# A nanobody against the iron donor protein CyaY

A single tryptophan, set on a β-strand, was the most distinctive residue of this site on CyaY, an iron donor protein from Myxococcia. The site also held alanines, branched hydrophobic side chains, several arginines and a loop bearing both positive and negative charge.

The target sequence, possibly one domain of the protein: MEEKVYRQLVDQAFARIDAAFEDADPDLAESALSQGTLTVTFNNRLRLIISPQTPVRQIWVAFRDRAWHLDHQADTGSWVDDRGQGVELYRLVEQLAHEQAGLQIRV

The starting nanobody (VHH): QVQLQESGGGLVQAGGSLRLSCAASGTFSIVYLTGWYRQAPGKERELVAGIPRDGSTVYADSVKGRFTISRDNAKNTVYLQMNSLKPEDTAVYYCAVMGVASDSGGIPDLYWGQGTQVTVSS

Predicted starting complex, target first:
Amino acid sequence: MEEKVYRQLVDQAFARIDAAFEDADPDLAESALSQGTLTVTFNNRLRLIISPQTPVRQIWVAFRDRAWHLDHQADTGSWVDDRGQGVELYRLVEQLAHEQAGLQIRV
Amino acid sequence: QVQLQESGGGLVQAGGSLRLSCAASGTFSIVYLTGWYRQAPGKERELVAGIPRDGSTVYADSVKGRFTISRDNAKNTVYLQMNSLKPEDTAVYYCAVMGVASDSGGIPDLYWGQGTQVTVSS
Repeated sequence: MEEKVYRQLVDQAFARIDAAFEDADPDLAESALSQGTLTVTFNNRLRLIISPQTPVRQIWVAFRDRAWHLDHQADTGSWVDDRGQGVELYRLVEQLAHEQAGLQIRV
Repeated sequence: QVQLQESGGGLVQAGGSLRLSCAASGTFSIVYLTGWYRQAPGKERELVAGIPRDGSTVYADSVKGRFTISRDNAKNTVYLQMNSLKPEDTAVYYCAVMGVASDSGGIPDLYWGQGTQVTVSS
């Protein structure tokens, strides 16, 4: 995958996640983009860190004691972990927002 | 509070070498990534070399074979050995850790150093 295409896909993914939190109650959860990294802070102060990793063409996600390395799936437009855990980026964000903050968002 | 401090930057002629160091004050209970990022004027900050949690190493294509990241756990220090430097490597280099600081109450964050300038003259 060319770096330009990868950056466009990452920009699209980050914009999609950020937009899902724009309509959400900021007292429950808030997203922020800083230095190329997208962070979602929940009202329990836990953070979801979503970072592009250009050298490997992945999105890396960290939450508590877990981390995922996600590959883009061109046929579905999804980002799926590379270790067979069945984790998909947008569903993970929805799940964590609900579990940590009681927030029902659609990404 | 964890702080990262870079050192070893400077001015060097093309073809030369530099070794960057990053010392951390404080400790991490979990580290997802330790790495070196760089930012050239007018460009986004990008990872050039990293050590993920599994201990492997990753490099940007532009630096493979020329740069080597290493870690000395006893000194709580990460290094970037930069060989065969090119003018295109001119940037501010930032040490970064994505992790959970021991005093953070279990909250993951991305920690940055203040940056060190590397300038490669032709």

Residues are numbered sequentially along each chain, without an antibody numbering scheme. Each step made one mutation in the template, meaning the best design up to that point. All structures and outcomes were computed rather than measured, so every effect on binding is a prediction.

## Step 1: D109N

The mutation D109N, in the nanobody's CDR3, left the predicted likelihood of binding about the same. Asparagine kept the approximate shape of aspartate while removing its negative charge. Neither version could be placed reliably on the target, so no contact could account for the result. The starting design remained the template.

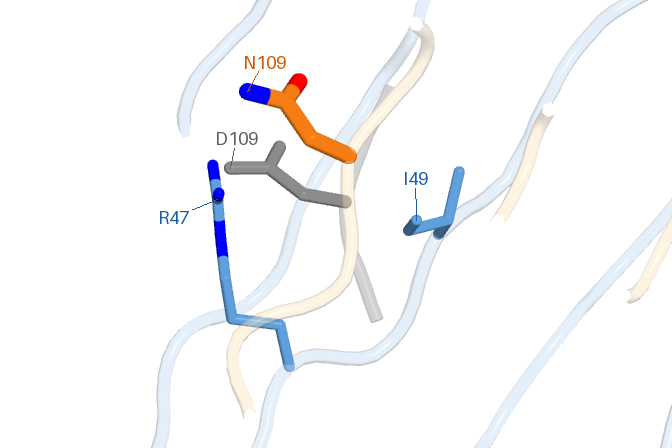
D109N, with the old side chain in gray, the new one in orange, and target residues R47 and I49 in blue. Dashes in these pictures mark polar contacts in a single prediction; only those that persist from model to model count as bonds in the text.

## Step 2: I30M

With I30M in CDR1, the nanobody was about as likely to bind as before, by the model. A branched hydrophobic side chain gave way to a longer, more flexible one. The arrangement of the two proteins stayed uncertain, and the mutation was not kept.

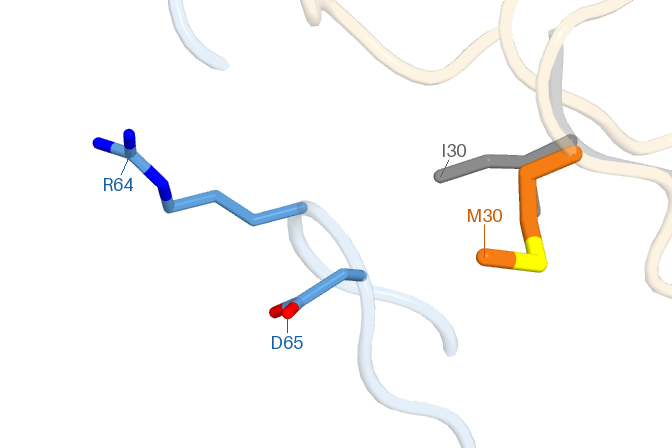
I30M, shown with target residues R64 and D65.

## Step 3: D54G

In CDR2, D54G made no appreciable difference to the modelled chance of binding. Glycine removed a carboxylate and allowed the backbone more freedom, but the nanobody still had no well-defined position on CyaY. The template kept its aspartate.

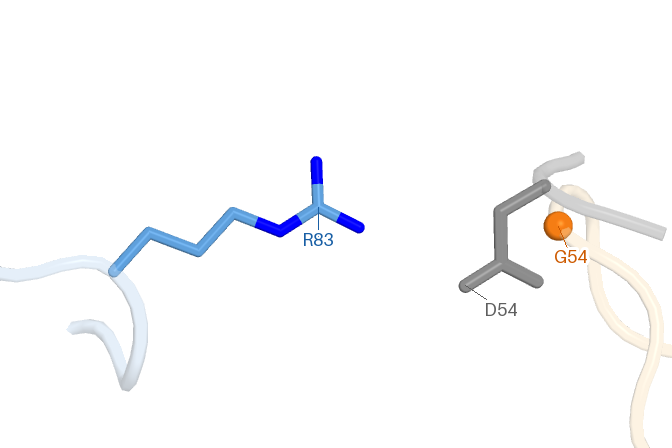
D54G, shown with target residue R83.

## Step 4: P108E

The CDR3 mutation P108E made binding less likely, according to the model. Proline restricts the backbone and offers a nonpolar ring, whereas glutamate is flexible and charged. Either difference could have mattered, but without a dependable structure for either complex the cause remained open. The proline stayed.

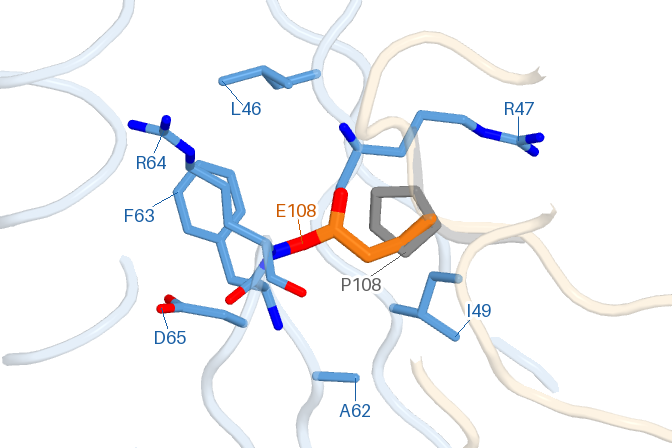
P108E, shown with target residues including R47, I49, A62 and F63.

## Step 5: Y32S

Replacing the CDR1 tyrosine with serine, Y32S, gave a design that the model judged less likely to bind. The side chain retained a hydroxyl but lost its aromatic ring, which suggested that the ring was useful. Both complexes were too uncertain to support that inference with contacts, and the template was unchanged.

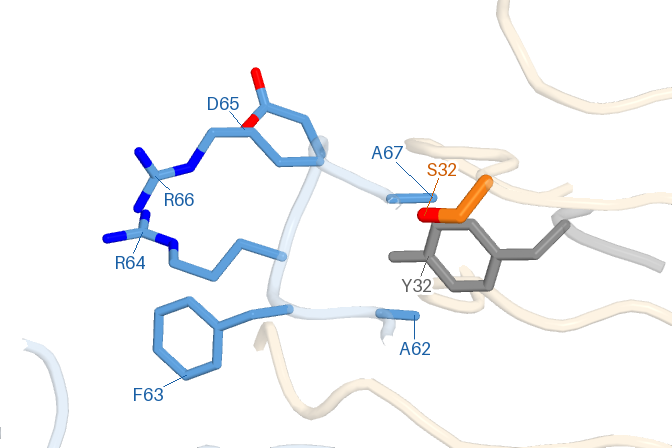
Y32S, shown with the target segment from A62 to A67.

## Step 6: V58I

After V58I in CDR2, the nanobody was more likely to bind, by the model. Its placement on the target could now be trusted, and the new isoleucine rested against V56, in a helical part of CyaY.

Isoleucine is branched like valine but has an additional carbon. That extra reach plausibly let the two nonpolar side chains meet and exclude water, although no reliable contacts of the original valine were available for comparison. The V58I design became the template.

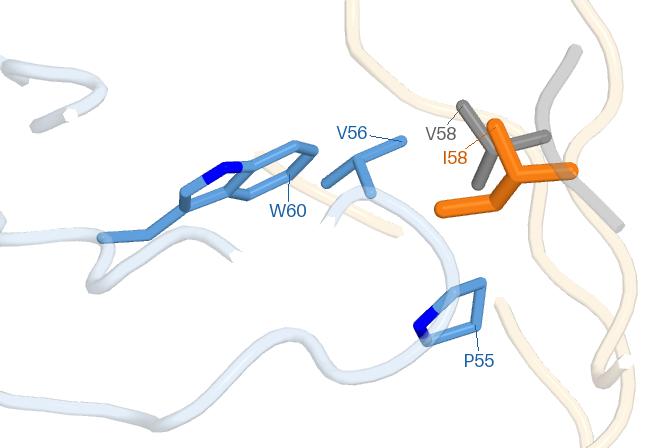
V58I, shown with target residues P55, V56 and W60.

## Step 7: Y32F

Y32F, which removed the hydroxyl from the CDR1 tyrosine, made the design far more likely to bind in the model. The tyrosine had lain against target A62 and A67 and formed a hydrogen bond to the backbone of target R64. Phenylalanine gave up that bond, stayed against both alanines, and also met target D65 and R66. Elsewhere, nanobody P108 came into contact with target I49.

The target chain turned back on itself between A62 and A67, and the small alanines probably left room for a flat ring. A hydroxyl must shed water to enter such a place, and its hydrogen bond may have held the ring in a less favorable position. Y32F was carried forward alongside V58I.

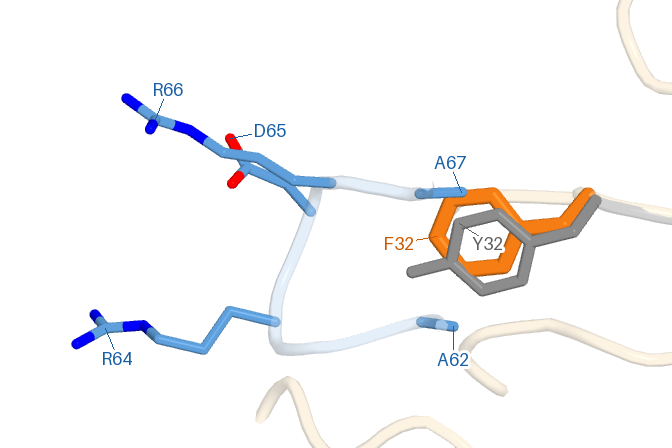
Y32F, shown with target residues A62, R64, D65, R66 and A67.

## Step 8: F32L

Leucine at the same position, F32L, left the nanobody far less likely to bind, by the model. Phenylalanine had touched target A62, D65, R66 and A67, whereas leucine reached only A67. Hydrophobic character alone was apparently insufficient, since the smaller, branched side chain did not cover the turn as the ring had. The template retained F32.

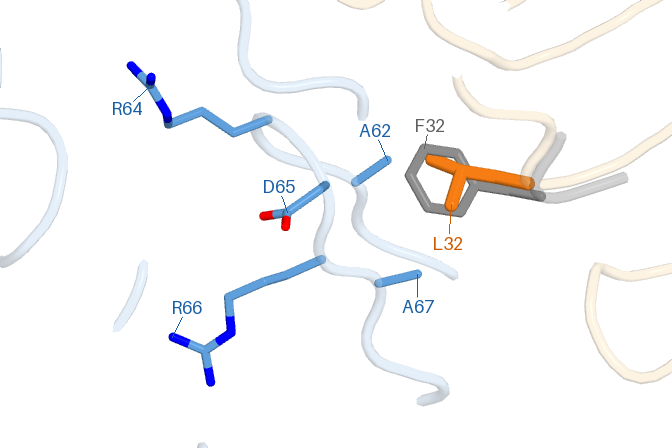
F32L, shown with target residues A62, R64, D65, R66 and A67.

## Step 9: I107S

The model rated the nanobody more likely to bind with I107S in CDR3. Isoleucine had leaned against target R45 and R47. Serine instead contacted target L46 and made a hydrogen bond to the backbone of target R47.

A small polar side chain can approach a strand closely enough to use an available backbone group. This probably suited the spot better than holding a bulky hydrocarbon against arginines. I107S joined Y32F and V58I in the template.

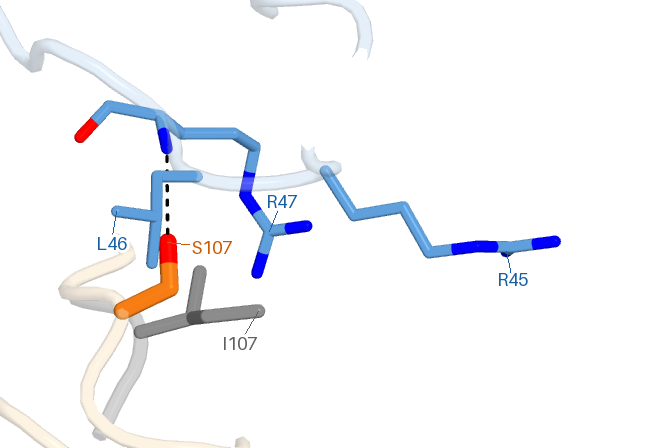
I107S, shown with target residues R45, L46 and R47.

## Step 10: F32Y

F32Y restored the CDR1 tyrosine, now in the presence of S107, and predicted binding became far less likely. The hydrogen bond to the backbone of target R64 returned. The ring still met target A62, R66 and A67, but its contact with D65 was lost.

The result agreed with step 7 and suggested that accommodating the hydroxyl cost more than its hydrogen bond repaid. Phenylalanine was kept.

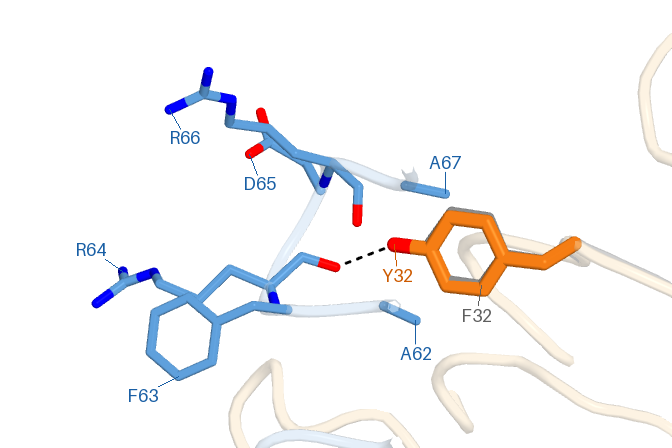
F32Y, shown with the target segment from A62 to A67.

## Step 11: L110P

A design carrying L110P in CDR3 was less likely to bind than the template, by the model. Leucine had rested on target T37, while proline made no lasting contact with CyaY. Nanobody S107 also shifted its packing from target L46 to R47.

The loss of leucine's contact was one plausible cause. Proline also constrains the backbone and lacks an amide hydrogen, so it may have reshaped the neighboring part of the loop. The mutation was discarded.

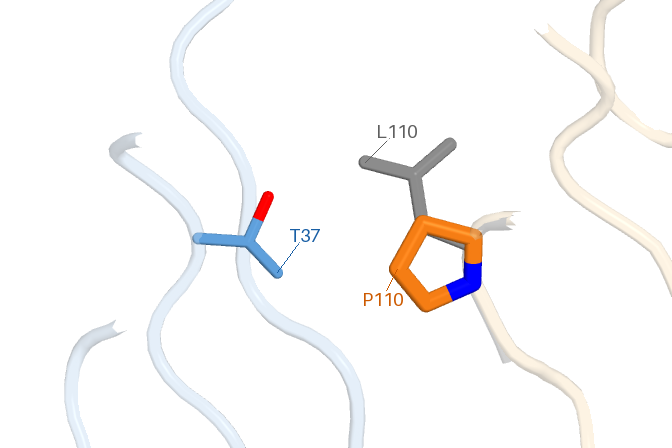
L110P, shown with target residue T37.

## Step 12: I58S

In CDR2, I58S lowered the predicted likelihood of binding. Where isoleucine had sat against target V56, serine only grazed P55 and V56. Nanobody D61 also ended up near target E3, bringing negative charges together.

Together with step 6, this suggested that position 58 needed a nonpolar side chain long enough to reach the target helix, though charge repulsion may have contributed. Serine had suited position 107, where it found a backbone partner, but it formed no such bond here. I58 stayed in the template.

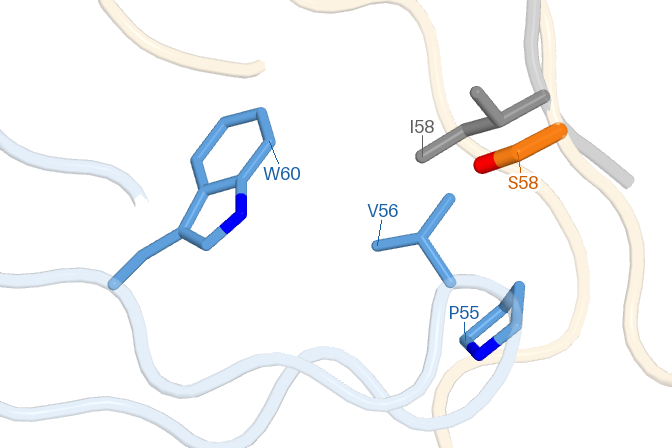
I58S, shown with target residues P55, V56 and W60.

## Step 13: S102A

S102A, in CDR3, made the nanobody neither clearly more nor less likely to bind in the model. Neither serine nor alanine held a persistent contact with the target, so removing the hydroxyl presumably cost the interface little. The template kept serine.

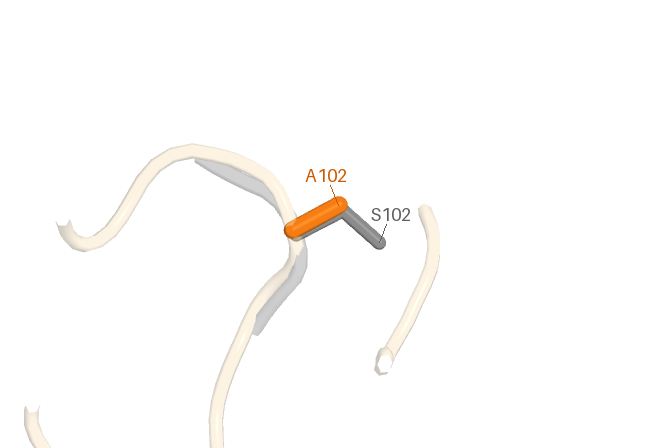
S102A, with no target residue near enough to be drawn.

## Step 14: Y59L

The predicted chance of binding was essentially unchanged by Y59L in CDR2. Tyrosine and leucine each only brushed target P55. The neighboring nanobody residue I58 gained a contact with P55, without any evident benefit. In contrast to position 32, this position seemed to have little need for an aromatic ring. The mutation was not adopted.

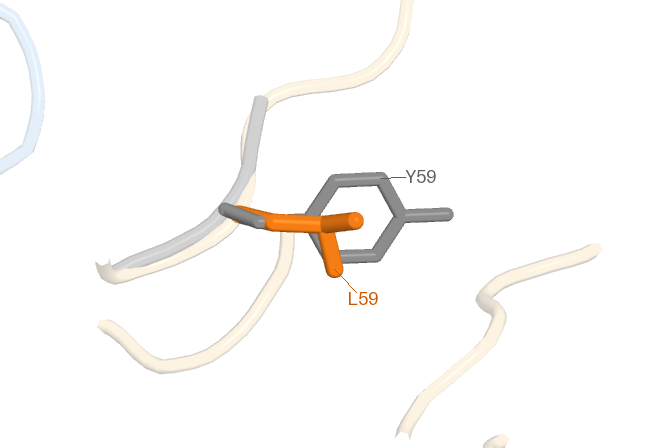
Y59L, with no target residue close enough to appear.

## Step 15: F32L

When F32L was made in the template containing S107, the design was far less likely to bind, by the model. As in step 8, leucine held on to target A67 and lost A62, D65 and R66. The serine in CDR3 evidently did not compensate for losing the CDR1 ring, and F32 remained.

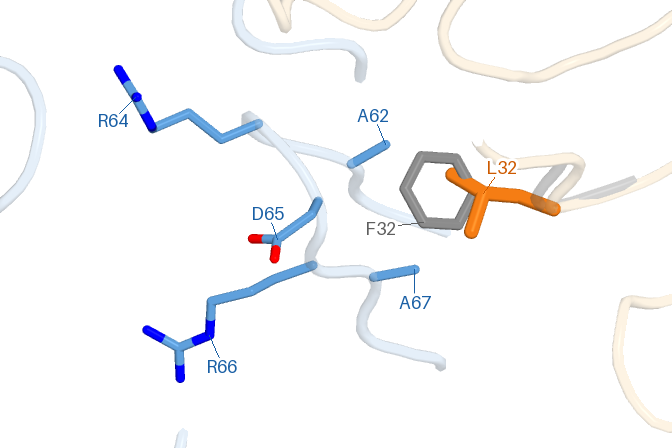
F32L, shown with target residues A62, R64, D65, R66 and A67.

## Step 16: Y59H

With histidine in CDR2, Y59H, the model found binding about as likely as for the template. The smaller, polar ring made only glancing contact with target P55, as tyrosine had. Similar outcomes for tyrosine, leucine and histidine fitted a position at the rim of the interface. The template was left as it was.

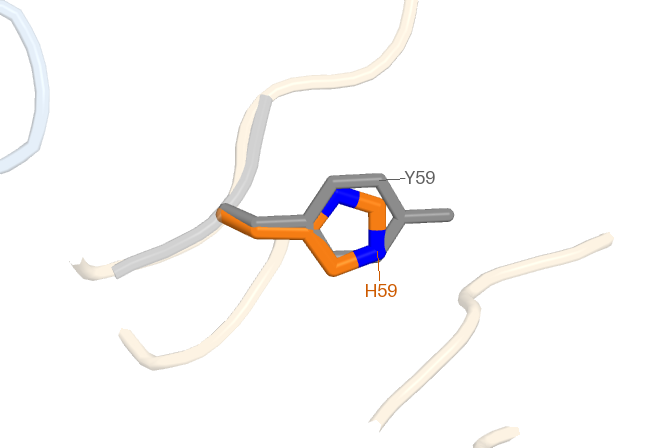
Y59H, with no target residue within drawing range.

## The resulting design

The best design carried Y32F, V58I and I107S. By the model, it was far more likely to bind than the starting nanobody, and its interface was predicted with confidence.

Its sequence: QVQLQESGGGLVQAGGSLRLSCAASGTFSIVFLTGWYRQAPGKERELVAGIPRDGSTIYADSVKGRFTISRDNAKNTVYLQMNSLKPEDTAVYYCAVMGVASDSGGSPDLYWGQGTQVTVSS

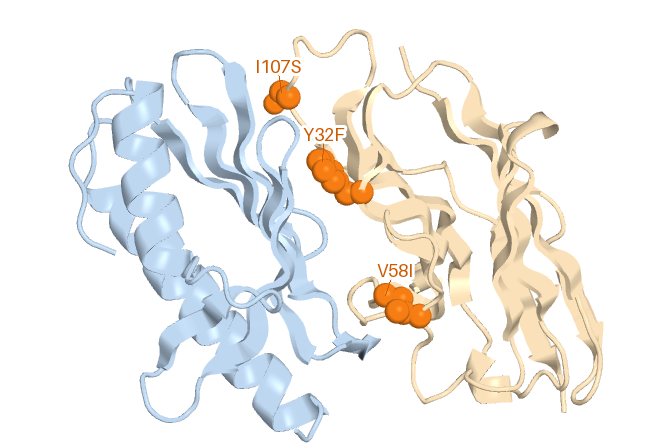
The whole final complex, with the target in pale blue, the nanobody in pale orange, and the side chains that differ from the start as orange spheres.

## What this target wanted from a binder

The predictions most strongly favored phenylalanine at nanobody position 32, an aromatic ring without a hydroxyl lying against target A62, D65, R66 and A67. They also favored the nonpolar reach of isoleucine at position 58, against target V56, and a small hydrogen-bonding serine at position 107, beside the backbone of target R47.

Nanobody L110, against target T37, and P108, against target I49, A62 and F63, were each preferred to the one replacement tried. Positions 59 and 102 had little contact with the target and tolerated their mutations without gain.

Other contacts completed the modelled interface, although their importance was not tested in this design. Target W60 was met by nanobody L33 and P52, target P55 by L47, and target D65 by I30. The nanobody's framework residues Y37 and R45 formed hydrogen bonds to target Q53 and Q35, respectively, and its D61 and D109 formed salt bridges with target R57 and R47. Nanobody E46 remained near target E3, a possible source of repulsion.

The predictions argued against tyrosine, leucine or serine at position 32, serine or valine at 58, isoleucine at 107, glutamate at 108 and proline at 110. Overall, they favored close nonpolar packing on the target's turn and helix, with a small polar side chain where its strand offered a backbone partner.